# Side-chain swaps in a nanobody against a DUF362 domain-containing protein

The target is a DUF362 domain-containing protein from metagenomes.

Target sequence: MTCTFIFKCRKCNEEHEGPIGGEDSAMYGLMSAVFNLPYPDKFIGMPPKMHDIHSCENGKFVGVSDLIGYRIDK

Starting nanobody (VHH), numbered sequentially along the chain: EVQLLESGGGLVQAGDSLRLSCAASGRTEILALAGWFRQAPGKEREFVAAIQLLVDFTYYADSVKGRFTISRDNAKNTVYLQMNSLKPEDTAIYYCAASNTFFFDRAKSQSGYKYWGQGTQVTVSS

Co-folded model of the target and the binder:
Amino acid sequence: MTCTFIFKCRKCNEEHEGPIGGEDSAMYGLMSAVFNLPYPDKFIGMPPKMHDIHSCENGKFVGVSDLIGYRIDK
Amino acid sequence: EVQLLESGGGLVQAGDSLRLSCAASGRTEILALAGWFRQAPGKEREFVAAIQLLVDFTYYADSVKGRFTISRDNAKNTVYLQMNSLKPEDTAIYYCAASNTFFFDRAKSQSGYKYWGQGTQVTVSS
């Protein structure tokens, strides 16, 4: 399974795509963001970013984005 | 894409049980979330129950907790809603919904769902 992580910019409220991950990354994001559970030693895969940087209005200003979900790609 | 087909609706008496089924077809391997909504005459469509398909976490509206159970059978690409202790207030058209995207805070909201069935009527008489 592969998924695309989705973020929402705090500044402009635009939803945007982040990096691609696998099942372990999606489980990490779910457990951390939704259920507020610690799991650092259980997962071998790369965790998703919990925050990202968004270039708003063609780079006019910069916002911090929060991880809000993921889409399954295949 | 994904198509959803509800079944199992009908007319029952208060206190009875009923099981709804939602069969998914098409690109079902991309589904992250499935759930049930309902709409009574003259009311807005409301959330009933959902299941997160990665880890089987479940969500329920307060009005149905303890009476309704959502589950799934991956071998059949089917999601179930077991409805126990039915009340006249449960009378509604029940819609199956699903999405290829799981938004962490939209599991109980219509906006979190991309694919919708056509609905099945459940009528609970006194």

All structures and binding changes here are computational predictions, not measurements.

## Candidate 1

The binder takes two swaps, V to Q at position 55 in CDR2 and F to L at position 102 in CDR3. V55 touches target M27 and L30, while F102 lies against target L30 and Y70.

Predicted binding is reduced. Q55 meets target M27 and M31, and L102 keeps the backbone hydrogen bond to target Y70, but neither reaches target L30. Poorer hydrophobic cover of that helix residue may be the cost. The starting design remains the parent sequence.

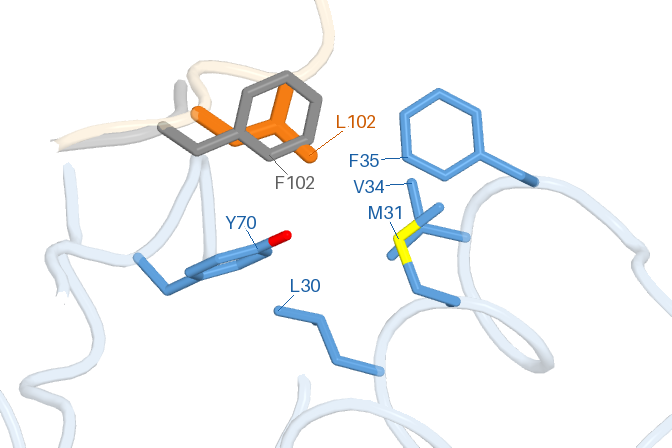
F to L at binder position 102, with the old side chain gray, the new one orange, and target L30, M31, V34, F35 and Y70 blue. Throughout, dashed lines are the polar contacts of just the one model drawn; some don't hold up in repeat predictions, and the text doesn't count them.

## Candidate 2

The swaps are L to N at position 54 in CDR2 and F to V at position 104 in CDR3. L54 contacts target E23, A26 and M27. F104 spans target A33 and V34 on a helix and L67 through Y70 on a strand.

The calculation disfavors the pair. N54 gains a hydrogen bond to target E23. V104 keeps its backbone bond to target I68 but packs only against target L30 and V34, so valine is probably too short to bridge helix and strand.

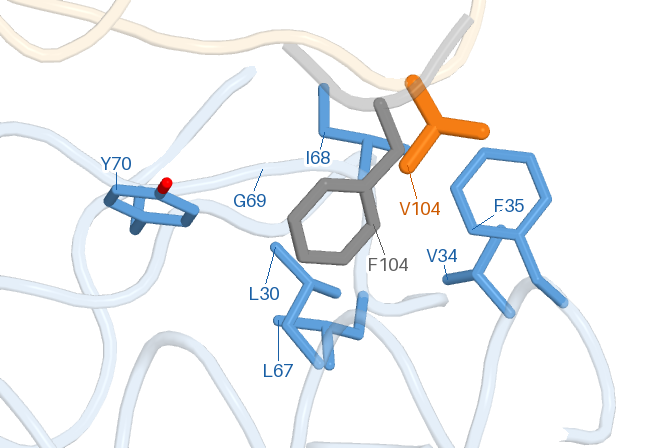
F to V at binder position 104, beside target L30, V34, F35 and L67 through Y70.

## Candidate 3

CDR1 receives I to T at position 30 and L to A at position 31. I30 only grazes target I72, D73 and K74, and L31 just brushes target I72.

Predicted affinity decreases. Both new residues stay at the fringe, while binder V55 loses target L30. These small contact changes do not clearly explain the result.

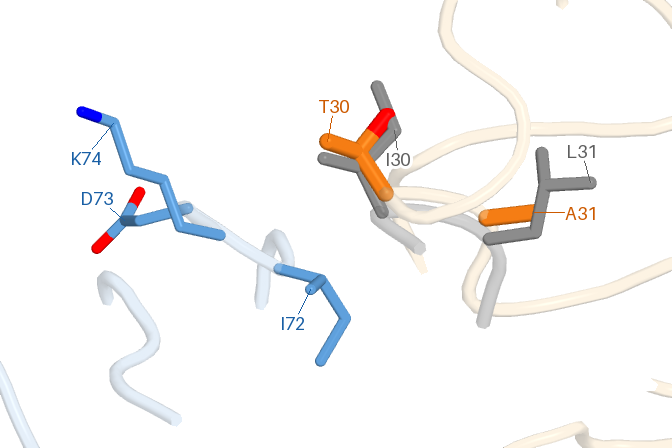
I to T at binder position 30 and L to A at position 31, near target I72, D73 and K74.

## Candidate 4

This candidate pairs Y to I at position 59 in CDR2 with T to S at position 101 in CDR3. Y59 has only glancing contact with target V34 and F35, and T101 rests against target R71.

Predicted binding is greatly reduced. No reliable bound arrangement emerges, so there are no new contacts to read. The threonine methyl or the tyrosine ring might help hold its loop in shape, but their effects cannot be separated.

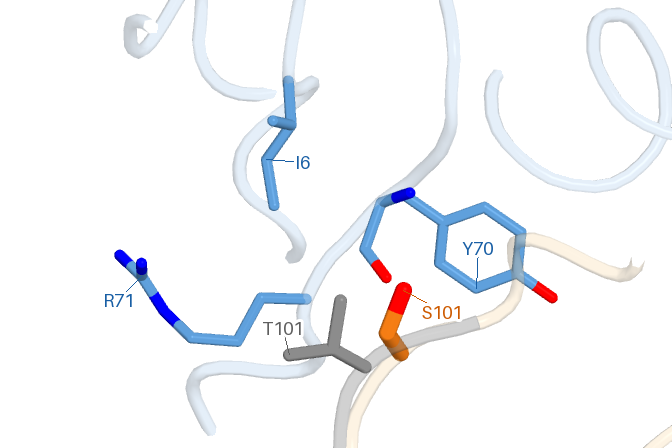
T to S at binder position 101, overlaid on the parent pose with target I6, Y70 and R71.

## Candidate 5

Next come V to Y at position 55 and F to Q at position 104. V55 sits on target M27 and L30, and F104 lies between the target helix at V34 and the strand around I68.

The pair is predicted to be strongly deleterious, and the binder cannot be placed with confidence. A polar amide in the hydrophobic site of F104 is a plausible cause, although Y55 may contribute.

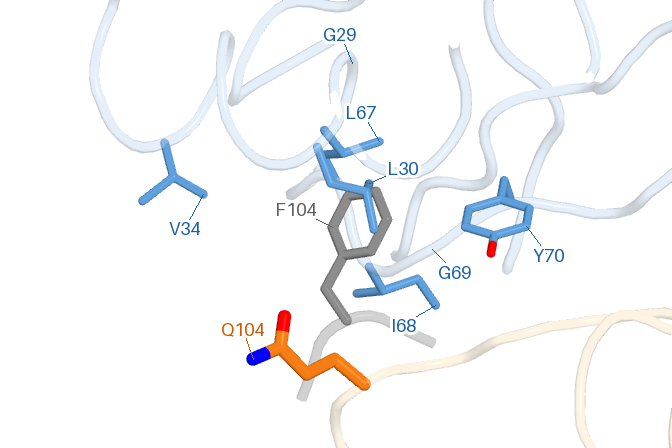
F to Q at binder position 104, among target L30, V34 and L67 through Y70.

## Candidate 6

I to T at position 30 accompanies F to R at position 103 in CDR3. I30 skims the target's C-terminal residues, whereas F103 covers target I6 and I68.

The calculation strongly disfavors this candidate. T30 stays peripheral. R103 forms a salt bridge with target E15 and retains target I68, but leaves target I6. An exposed charge pair probably cannot repay the loss of a ring over these nonpolar strand residues.

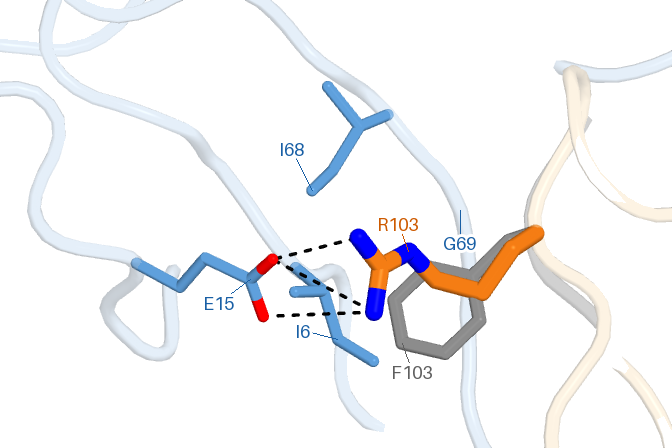
F to R at binder position 103, with target I6, E15, I68 and G69.

## Candidate 7

The swaps are V to F at position 55 and T to D at position 101. V55 contacts target M27 and L30, and T101 leans on target R71.

Predicted binding is improved, and both swaps enter the parent sequence. The pose shifts, with F55 reaching target M27, Y28, M31 and L37. D101 stays against target R71 and adds a hydrogen bond to the backbone of target I72. Binder L54 gains target Y28 and binder F57 gains target M31, while binder Q52 gives up its hydrogen bond to target Y70.

The ring likely covers the hydrophobic helix face more fully, and aspartate may suit the neighboring positive charge. Neither swap can be credited alone.

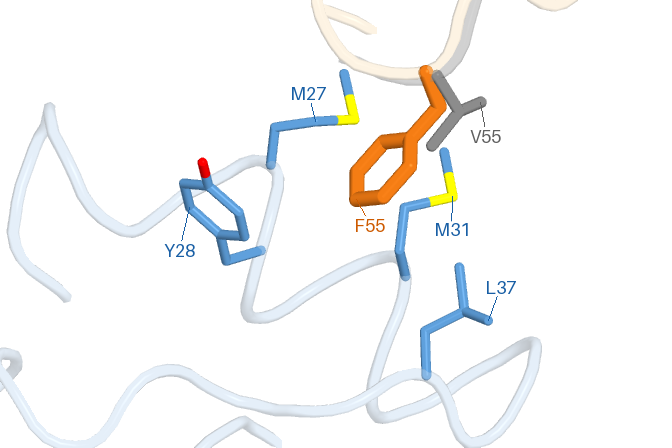
V to F at binder position 55, with the earlier binder overlaid on the new pose beside target M27, Y28, M31 and L37.

## Candidate 8

Here F to Y at position 55 joins F to M at position 102. F55 contacts target M27, Y28, M31 and L37, and F102 now touches target M27, L30 and Y70.

Predicted affinity decreases. Y55 loses target M27 and Y28, and M102 also loses target M27 while keeping its backbone bond. The added hydroxyl and the flexible methionine may each fit this patch less snugly than phenylalanine.

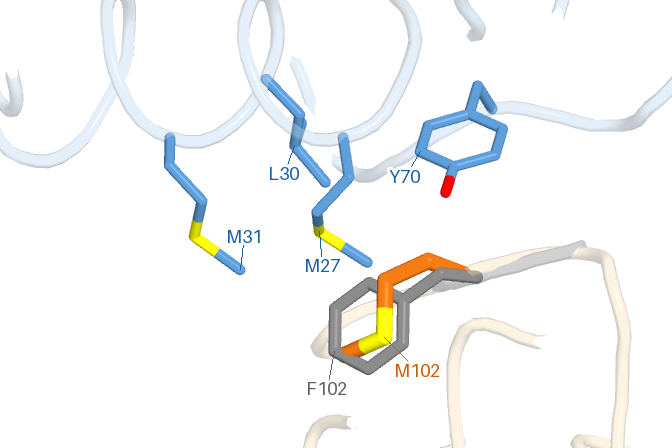
F to M at binder position 102, with target M27, L30, M31 and Y70.

## Candidate 9

The binder takes I to T at position 30 and D to E at position 105 in CDR3. In the current pose, I30 touches target E23, and D105 lies near the like-charged target E15.

Predicted binding is essentially unchanged, and neither swap is kept. T30 still meets target E23, while E105 makes no consistent contact. Both positions seem tolerant of these swaps, unless opposing effects cancel.

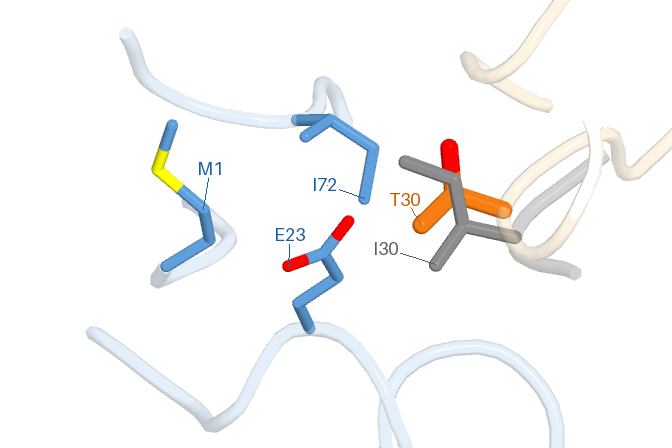
I to T at binder position 30, near target M1, E23 and I72.

## Candidate 10

A to V at position 32 in CDR1 is combined with F to Y at position 102. A32 scarcely reaches target M27 and Y70, and F102 nestles among target M27, L30 and Y70.

Predicted affinity decreases sharply, with no dependable pose. Both swaps add bulk near the same target residues, so crowding is a possible cause, as is burial of the new hydroxyl.

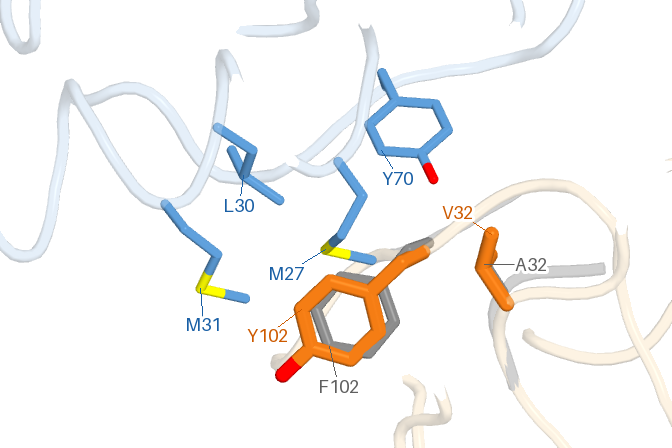
F to Y at binder position 102 and A to V at position 32, overlaid on the parent pose with target M27, L30, M31 and Y70.

## Candidate 11

The swaps are L to G at position 54 and F to I at position 103. L54 rests on target M27 and Y28, and F103 stretches across target I6, I68, G69 and Y70.

Together they are predicted to be highly deleterious. The pose shifts, G54 hardly meets target M27, and I103 retains only target I6. Binder D101 loses its bond to target I72, although binder Q52 and N100 regain hydrogen bonds. Those bonds apparently cannot replace the nonpolar packing lost on helix and strand.

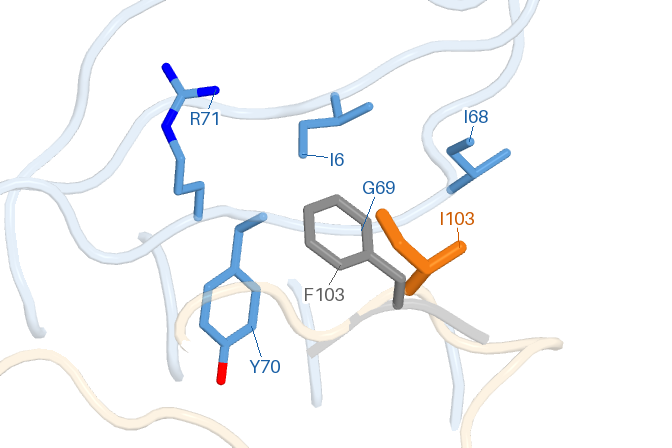
F to I at binder position 103, with target I6 and I68 through R71.

## Candidate 12

CDR3 receives N to S at position 100 and F to Y at position 104. N100 touches target I72, and F104 is surrounded by target L30, M31, V34, F35 and I68.

Predicted binding is greatly reduced. Both new residues keep the same partners, so the contacts do not explain the drop. One possibility is that the Y104 hydroxyl is shielded from water without gaining a hydrogen bond.

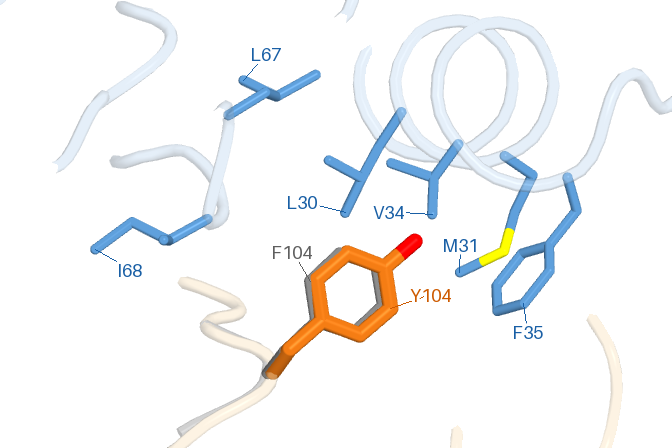
F to Y at binder position 104, among target L30, M31, V34, F35, L67 and I68.

## Candidate 13

This candidate carries D to G at position 101 and F to V at position 104. D101 contacts target R71 and bonds to the backbone of target I72, while F104 sits between the target helix and I68.

It is heavily disfavored by the calculation, which finds no trustworthy pose. Glycine may loosen CDR3 while valine underfills the hydrophobic site.

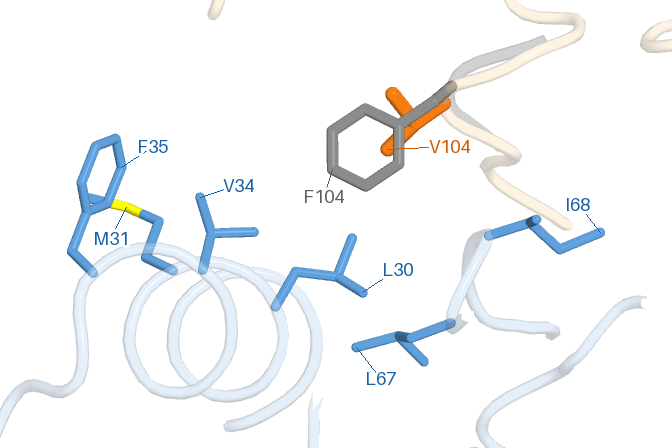
F to V at binder position 104, with target L30, M31, V34, F35, L67 and I68.

## Candidate 14

A to E at position 32 comes with D to T at position 101, the starting residue there. A32 lies at the edge of target M27 and Y70, and D101 engages target R71 and I72.

A large decrease in affinity is predicted. E32 hydrogen-bonds to target Y70 and presses against it and target I72. T101 keeps target R71 but lacks the bond to target I72, which now bonds with binder N100. Binder F103 loses target Y70. Partly burying the glutamate may be costly, and removing the aspartate may add to that.

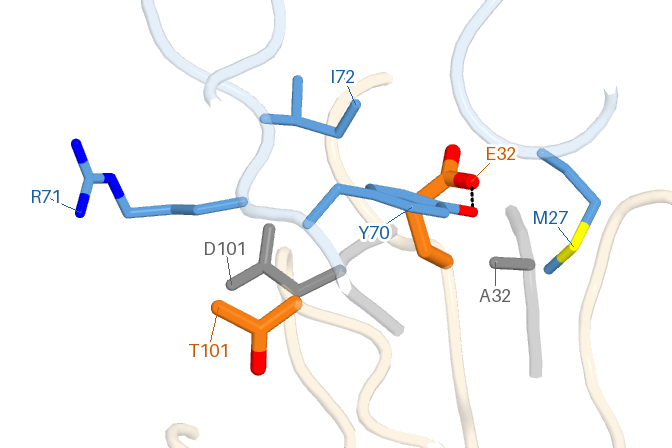
D to T at binder position 101 and A to E at position 32, with target M27, Y70, R71 and I72.

## Candidate 15

The swaps are R to S at position 27 in CDR1 and L to I at position 54. Binder R27 forms a salt bridge with target E23, and L54 contacts target M27 and Y28.

Predicted affinity increases, and both swaps join the parent sequence. S27 has no stable target contact, and I54 keeps the partners of leucine. Binder I30 gains a backbone hydrogen bond to target E23 and contact with target D24. Removing arginine may let CDR1 settle closer, or isoleucine may fit the helix better.

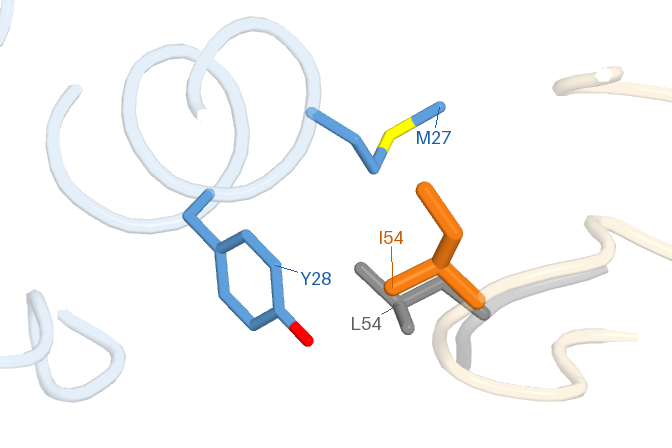
L to I at binder position 54, against target M27 and Y28.

## Candidate 16

I to G at position 54 is paired with F to V at position 103. I54 touches target M27 and Y28, and F103 covers target I6 and I68 through Y70.

The pair is predicted to be strongly deleterious and is not kept. The pose is too uncertain to assign contacts, but shrinking both side chains likely strips hydrophobic support from separate parts of the site.

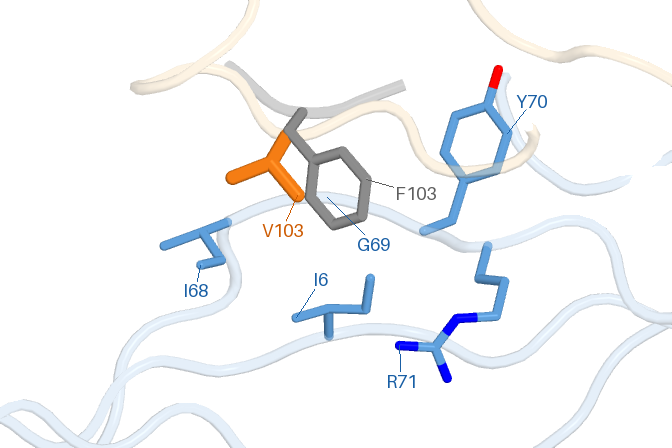
F to V at binder position 103, with target I6 and I68 through R71.

## The resulting design and the target's preferences

Candidate 15 is the best design overall, with predicted binding greatly improved over the start. It carries R to S at position 27, L to I at position 54, V to F at position 55 and T to D at position 101.

Final sequence: EVQLLESGGGLVQAGDSLRLSCAASGSTEILALAGWFRQAPGKEREFVAAIQLIFDFTYYADSVKGRFTISRDNAKNTVYLQMNSLKPEDTAIYYCAASNDFFFDRAKSQSGYKYWGQGTQVTVSS

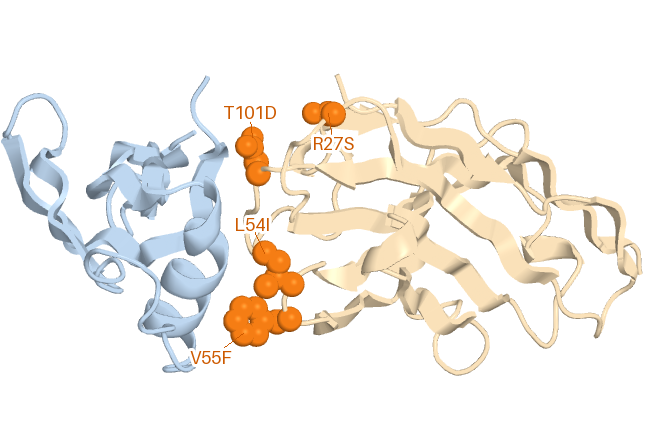
The whole final complex, with the target pale blue, the binder pale orange and side chains that differ from the start as orange spheres.

Because every candidate changes two residues, preferences at single positions are inferences. The predictions favor a CDR3 that runs along the target strand, with backbone hydrogen bonds from binder positions 102 and 104 to target Y70 and I68. They favor phenylalanine at binder positions 102, 103 and 104. The outer rings link the target strand to the helix, and the middle ring covers the strand surface around target I6 and I68. Beside them, aspartate is the preferred residue tried at position 101, where it meets target R71 and the I72 backbone.

In CDR2, the predictions favor nonpolar bulk against target M27, Y28, M31 and L37, supplied by isoleucine or leucine at position 54 and phenylalanine at position 55. In CDR1, they favor keeping position 32 small, and the salt bridge from position 27 appears dispensable.

The calculation argues against glycine at binder position 54, smaller or more polar residues at positions 102 to 104, and even tyrosine in place of phenylalanine at 55, 102 or 104. It also disfavors gaining a hydrogen bond or salt bridge at the expense of this hydrophobic packing.